# Lab notebook: a nanobody against a thioredoxin-like fold domain protein

The target was a thioredoxin-like fold domain-containing protein from the Terrabacteria group; the sequence may be a single domain of it. Many proteins with this fold carry two closely spaced cysteines, as this one does. The binder was a nanobody of 125 residues. Both chains were numbered sequentially from their first residue, so binder positions do not follow an antibody scheme.

Target sequence: MGLFGKKKETIQVGMSAPEVSDARVKILGPGCRKCQALEASVTRALAEMGSAEPIEHVTDYAQIAAYSVMSTPALVIDGAVVSSGTVLDVEEVKTLLRQKLQAPK

Starting binder sequence: QVQLVESGGGSVQAGGSLRLSCAASGQLSNFEVLGWFRQAPGKEREGVAALFLDDGSTYYADSVKGRFTVSLDNAKNTVYLQMNSLKPEDTALYYCAAKPPSFGSRRSSGNYDYWGQGTQVTVSA

Folding the sequences together gives this model.
Amino acid sequence: MGLFGKKKETIQVGMSAPEVSDARVKILGPGCRKCQALEASVTRALAEMGSAEPIEHVTDYAQIAAYSVMSTPALVIDGAVVSSGTVLDVEEVKTLLRQKLQAPK
Amino acid sequence: QVQLVESGGGSVQAGGSLRLSCAASGQLSNFEVLGWFRQAPGKEREGVAALFLDDGSTYYADSVKGRFTVSLDNAKNTVYLQMNSLKPEDTALYYCAAKPPSFGSRRSSGNYDYWGQGTQVTVSA
């Protein structure tokens, strides 16, 4: 069945989010409370910068190990581990995002 | 699947007011962030306002602070953007967007997953 026969064209924006494997901003961790707190700080920081930049959550332990972090949660920006083992506050995250993100992609 | 539909756009003269509405087919109170974005011709889309549902706090871009107010009416399942003292530079296509919670999700990414089609706001000098 091809798309040509379908008139059910709705806004499909919501189908793009969780499959982004190239996200510039990543949180490494299995989903613990500290991981959730860091996610909240990053979410608020991006919103306060007017950004819809996606956040990739890396929860698989084998994938996390590839970053050579000693503890979780960890924040990765453009491939660099910028924090590990701590929950950054919103202003600390904004500072790191400004330093590491040179232009929107 | 949640669908978001904006309304309330139009043309006004500078100094005027408009209220944008974003009605949802699903419970908006279940999201982490409800946001308003805008995109002017030849410019990148930018965040204008956000409502954080964990504590009810709000954020506004510096260019709209004191002029715009975001709010949520849970009974009507609608998020609003009240825009006062409009300026020609506020001319843009305005989108509402919703970011679901990442907590407990099997998804690997937190993103604004749901976007409306946009409503045009035009402010003439």

The target site combined a helical face (C35, Q36, E39, A40, T43, R44, A47, E48), strand residues I27, I55 and H57, and nearby loops, including G29 to G31 and G50 to P54. It offered acidic groups at E39 and E48, a basic one at R44, and small nonpolar patches around A47, A52 and I55.

All structures and binding outcomes here were computed by a model; none was measured. Each candidate was compared with the reference, meaning the best design so far.

## 1. Y59H + S102T

Y59 sat in CDR2 and S102 in CDR3. The binder bearing Y59H + S102T was predicted to engage the target far more tightly than the starting design. The start had no reliable modelled placement, so its old contacts could not be compared. In the new model, H59 packed against E48 and its side chain hydrogen-bonded to that residue's backbone, while T102 hydrogen-bonded to E39 and packed against E39 and H57. Both new side chains were polar and suited this polar stretch, a plausible reason for the gain, but the two changes were not separated. Both were carried forward as the new reference.

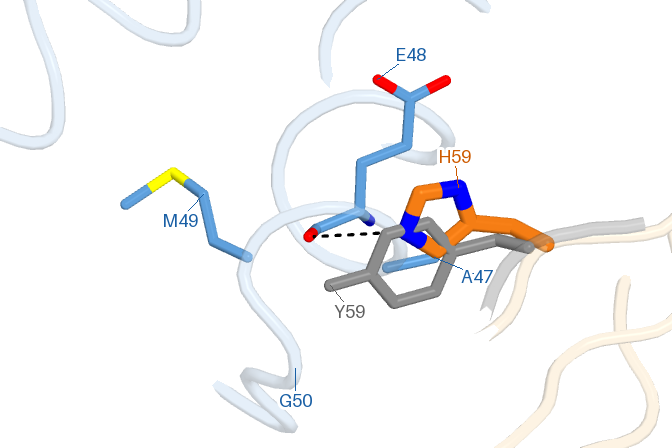
Close-up of Y59H, with the old side chain in gray, the new one in orange and target residues A47, E48, M49 and G50 in blue. Each close-up shows one of several predicted models, with close polar atoms joined by dashes; the text counts only contacts that most of the models share.

## 2. D113T

D113 lay in CDR3. Here is the call for D113T: predicted binding was down, by a plain margin. D113 had made only slight contact with target A17; T113 made equally slight contact with G14 and M15, and the modelled pose moved. Such faint contacts did not explain the loss. The reference kept D113.

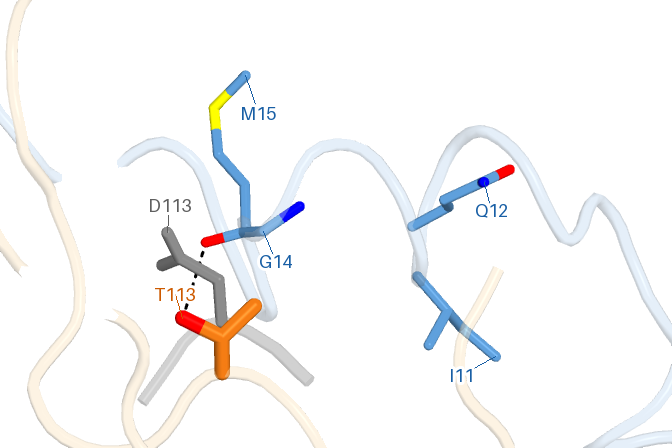
Close-up of D113T with target residues I11, Q12, G14 and M15.

## 3. S108V

S108 was another CDR3 residue. Against the target, the S108V variant was predicted to perform far worse than the reference. S108 had only grazed H57, and with V108 the model no longer gave a dependable placement. Valine is nonpolar where serine is polar, which may have suited this loop poorly, though so light a contact could not account for the size of the drop. S108 stayed.

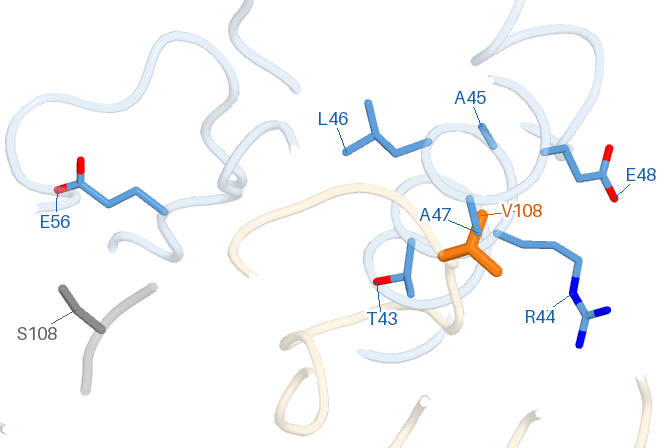
Close-up of S108V, laid onto the earlier design's pose, with target residues T43, R44, A45, L46, A47, E48 and E56.

## 4. G104S + S108V

This candidate joined S108V to a change at G104, also in CDR3. The binder bearing G104S + S108V was predicted to engage the target far less tightly than the reference. G104 had held no lasting contact with the target, and S108 only its slight touch on H57; neither replacement could be placed with confidence. S108V alone had already brought a large predicted loss, so it may explain this one, and the effect of G104S remained unknown. Neither change was kept.

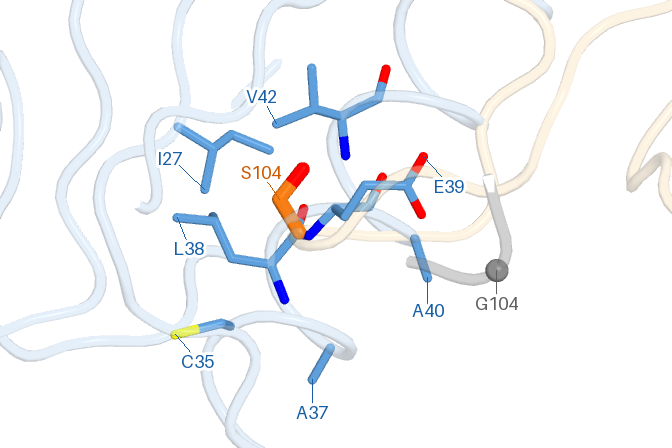
Close-up of G104S, laid onto the earlier design's pose, with target residues I27, C35, A37, L38, E39, A40 and V42.

## 5. T102G + S108V

Here S108V was paired with a change at T102, which hydrogen-bonded to E39 and packed against E39 and H57 in the reference. Here is the call for T102G + S108V: predicted binding was sharply down. The model found no trustworthy pose, so any replacement contacts were unknown. S108V again offered a sufficient explanation, leaving T102G unjudged. The reference kept T102 and S108.

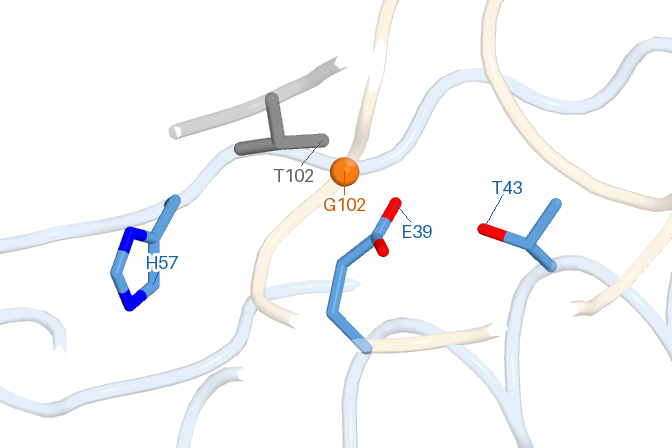
Close-up of T102G, laid onto the earlier design's pose, with target residues E39, T43 and H57.

## 6. R107M + S108L

R107 and S108 were neighbours in CDR3. Against the target, the R107M + S108L variant was predicted to perform far worse than the reference. R107 had made no stable contact and S108 a slight one with H57; the new side chains had no reliable placement. Two polar residues had become nonpolar, which may have disfavoured the loop, but the pair could not be untangled. Both original residues stayed.

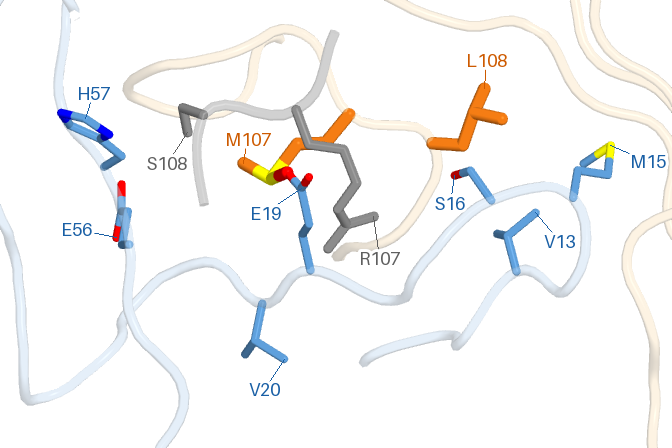
Close-up of R107M + S108L with target residues V13, M15, S16, E19, V20, E56 and H57.

## 7. E32L

E32 sat in CDR1, close to the target's E39, which carries the same negative charge. The binder bearing E32L was predicted to engage the target far less tightly than the reference. Removing a like charge might have been expected to help, yet the model lost its confident placement. The known contacts did not explain why, so E32's value could not be pinned to one interaction. E32 stayed.

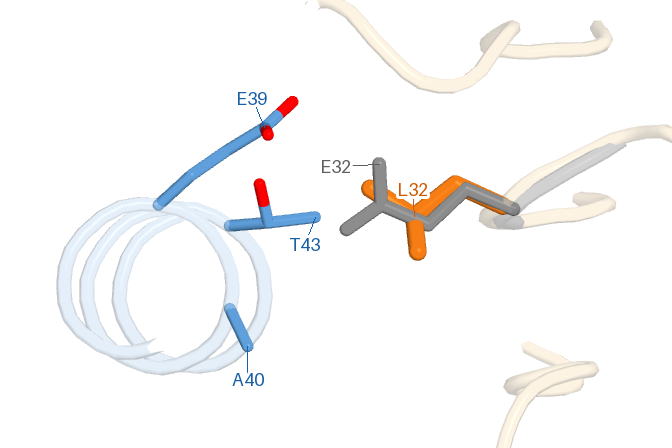
Close-up of E32L with target residues E39, A40 and T43.

## 8. R106G + G110I

Both positions lay in CDR3. Here is the call for R106G + G110I: predicted binding was plainly down. Position 106 had no lasting target contact before or after. Position 110 kept its backbone-to-backbone hydrogen bond with I55 despite gaining a bulky side chain. The pose shifted, but these contacts did not explain the loss, nor could it be assigned to either change. The reference was unaltered.

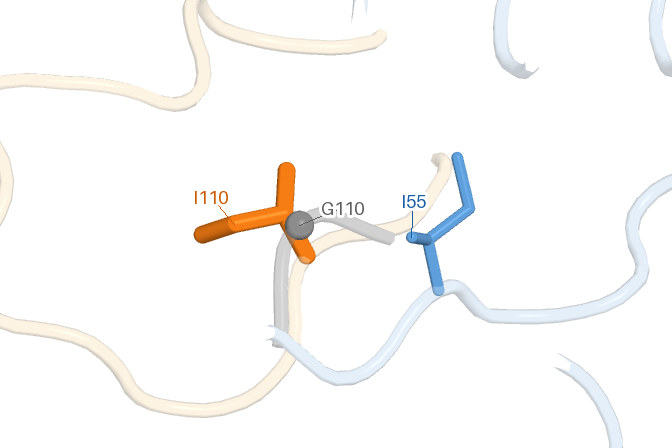
Close-up of G110I with target residue I55.

## 9. E32G + F52L

This candidate altered E32 in CDR1 and F52 in CDR2. Against the target, the E32G + F52L variant was predicted to perform far worse than the reference. F52 had packed against R44 and A47, while E32 sat near the like-charged E39. Neither replacement had a dependable pose. Leucine is smaller than phenylalanine and lacks its aromatic ring, so poorer packing was possible, but the loss could equally have come from E32G. E32 and F52 stayed.

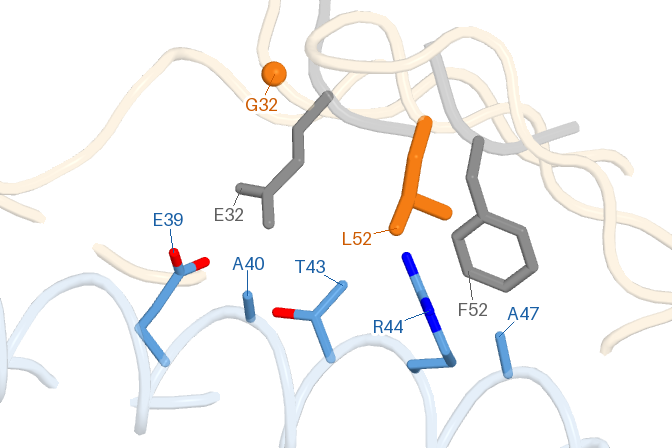
Close-up of E32G + F52L with target residues E39, A40, T43, R44 and A47.

## 10. S108D

This change gave position 108 a negative charge. The binder bearing S108D was predicted to engage the target less tightly than the reference, by a plain margin. The slight touch on H57 disappeared, the pose shifted, and elsewhere H59 lost its side-chain hydrogen bond to the backbone of E48. That lost bond may have contributed to the result. S108 stayed.

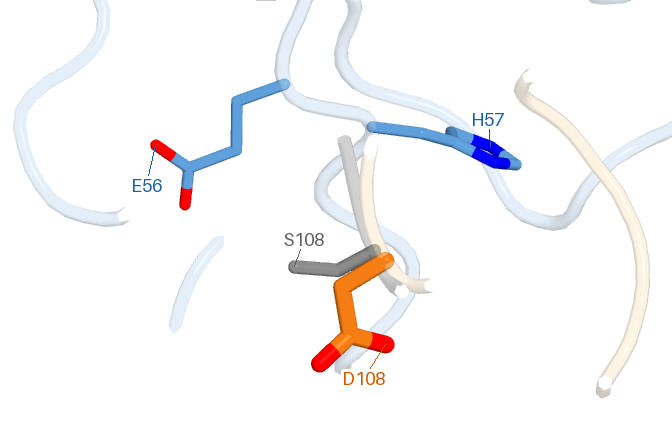
Close-up of S108D with target residues E56 and H57.

## 11. D55R

D55, in CDR2, formed a salt bridge with the target's R44. Here is the call for D55R: predicted binding was sharply down. The model no longer settled on a reliable pose. Arginine replaced an attractive opposite charge with a like one, so repulsion from R44 was the likely reason. D55 stayed.

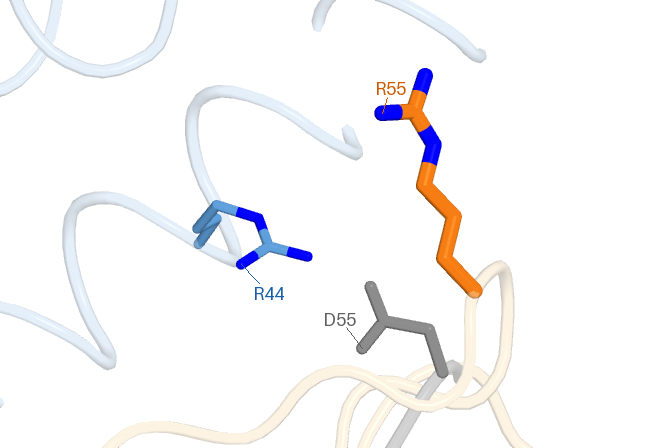
Close-up of D55R with target residue R44.

## 12. T102G

This change removed the T102 side chain, which had packed against E39 and H57 alongside a hydrogen bond to E39. Against the target, the T102G variant was predicted to perform far better than the reference. The pose shifted, and G102 hydrogen-bonded to E39 through its own backbone. Glycine's small size may have let the loop settle more favourably while keeping a link to E39. G102 was carried forward with H59 as the new reference.

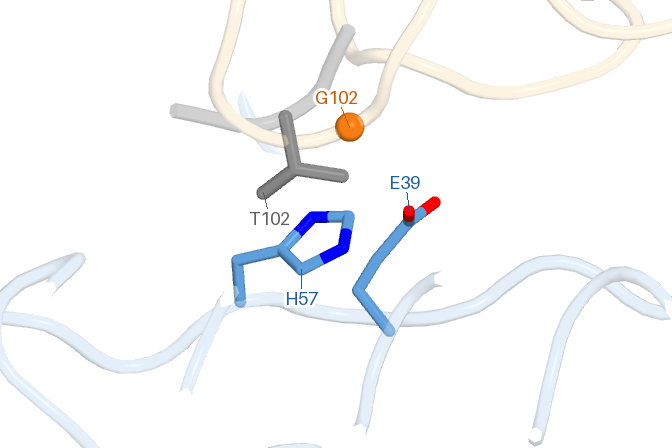
Close-up of T102G with target residues E39 and H57.

## 13. F103W + N111F

Both CDR3 positions received larger aromatic side chains. The binder bearing F103W + N111F was predicted to engage the target far less tightly than the reference. W103 kept the packing of F103 against G31, C35, Q36, E39 and H57, and added T59. N111 had packed against P54 and I55, with a side-chain hydrogen bond to the backbone of I55; F111 instead packed against T43, L46, A47, A52, E53 and I55, with a backbone-to-backbone bond to A52. F52 also gained packing on E48, but F37 and Y112 lost theirs on A52, and G47 lost its backbone bond with G50. The added bulk may have displaced these neighbours, though neither change could be blamed alone. F103 and N111 stayed.

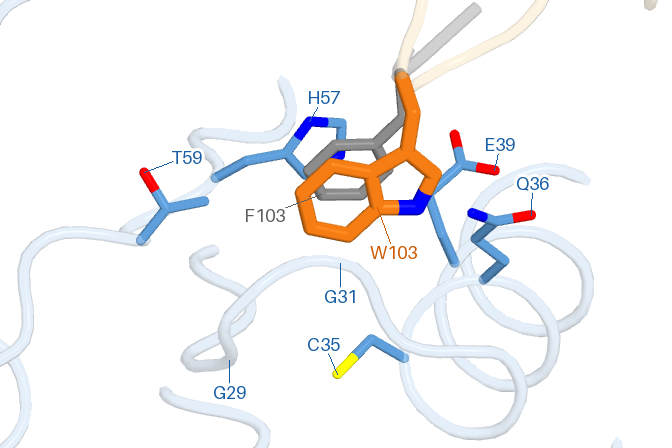
Close-up of F103W with target residues G29, G31, C35, Q36, E39, H57 and T59.

## 14. F103A

This change cut F103 back to a small side chain. Here is the call for F103A: predicted binding was plainly down. F103 had packed against G31, C35, Q36, E39 and H57; A103 made no stable contact, and the pose moved. Alanine was probably too small to replace the aromatic packing. F103 stayed.

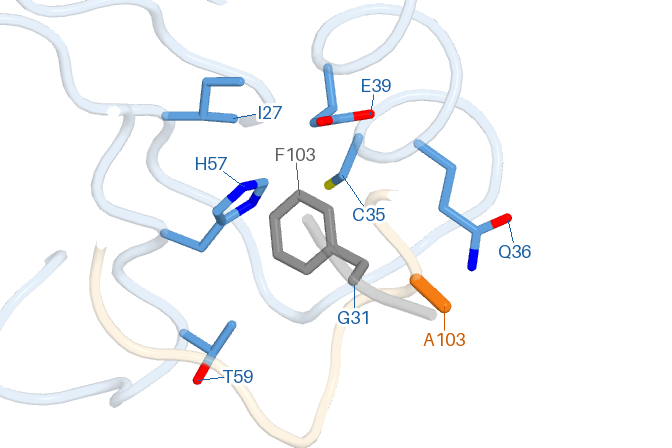
Close-up of F103A with target residues I27, G31, C35, Q36, E39, H57 and T59.

## 15. N111L

This change made position 111 nonpolar. Against the target, the N111L variant was predicted to perform about on par with the reference. N111's packing on P54 and I55, and its side-chain bond to the I55 backbone, gave way to packing on T43, L46, A52 and I55 plus a backbone-to-backbone bond with A52. F52 also gained packing on E48. The added nonpolar contact may have offset the lost polar bond. With no clear gain, N111 was retained.

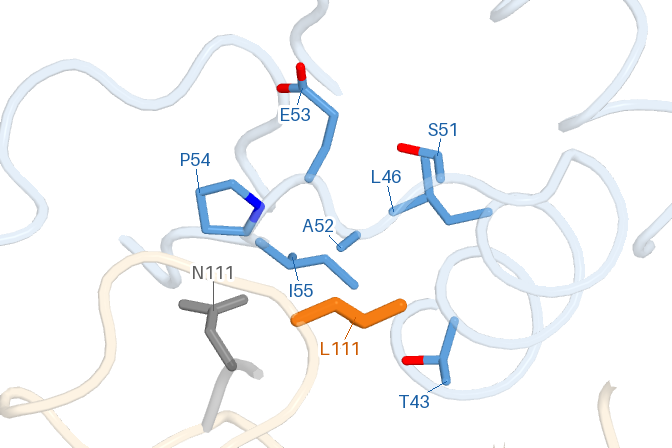
Close-up of N111L with target residues T43, L46, S51, A52, E53, P54 and I55.

## 16. S108D

This change was made again, now with G102 rather than T102 in the binder. The binder bearing S108D was predicted to engage the target more tightly than the reference, by a plain margin. S108 had only brushed A17, and D108 itself made no lasting contact. Nearby, however, F103 gained packing on T59, and S109 gained a backbone hydrogen bond to H57. The benefit was therefore probably indirect, through the surrounding loop. D108 was carried forward.

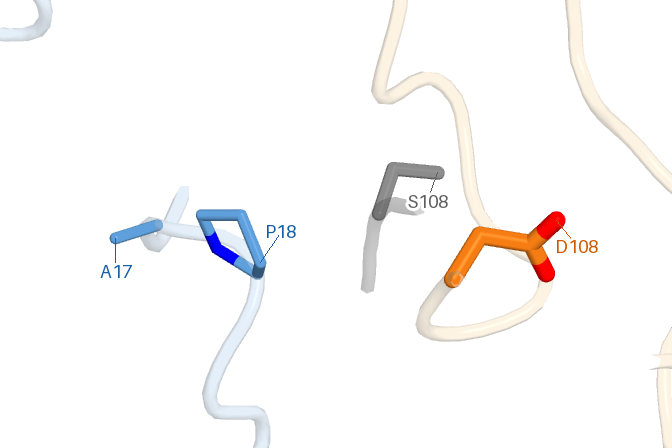
Close-up of S108D with target residues A17 and P18.

## The final design

The best design overall carried H59, G102 and D108. Its predicted binding was far better than the start's, and its modelled interface was confident.

Final binder sequence: QVQLVESGGGSVQAGGSLRLSCAASGQLSNFEVLGWFRQAPGKEREGVAALFLDDGSTHYADSVKGRFTVSLDNAKNTVYLQMNSLKPEDTALYYCAAKPPGFGSRRDSGNYDYWGQGTQVTVSA

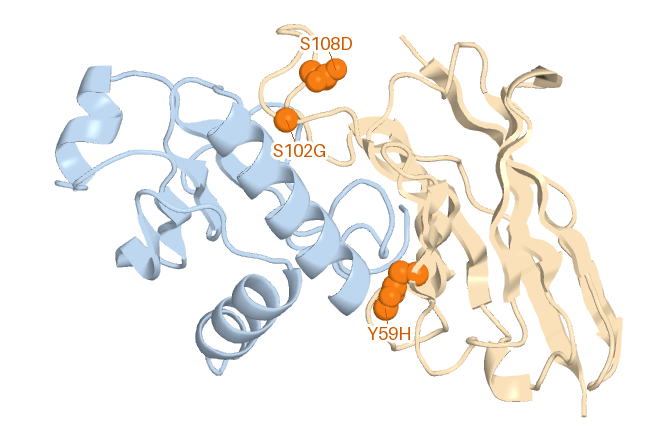
The whole final complex, with the target in pale blue, the binder in pale orange and the side chains that differ from the start shown as orange spheres.

## What this target wants from a binder

The predictions favored acidic side chains in CDR2 facing R44. D55 was the tested case, and reversing its charge was costly; D54 made a similar salt bridge but was never varied. F52 packed beside them on R44 and A47, though its replacement was tried only together with E32G. H59 reached the backbone of E48, but its arrival coincided with S102T, so its own share is unproven.

In CDR3, position 103 needed a large aromatic side chain to fill the surface around C35, Q36, E39 and H57. Alanine was too small, and tryptophan was never tested alone. Position 102 favored glycine over threonine, with a backbone bond to E39. K99, also untested, paired its positive charge with E39. Position 111 tolerated either asparagine or leucine.

Position 108 depended on context: aspartate was unfavorable beside T102 but favorable beside G102, while valine was strongly unfavorable beside T102. The predictions also advised against leucine at position 32 and threonine at 113, for reasons the contacts did not reveal. Overall, they favored matching charge at R44 and E39, keeping the aromatic packing at 103, and retesting loop changes whenever a neighbour changes.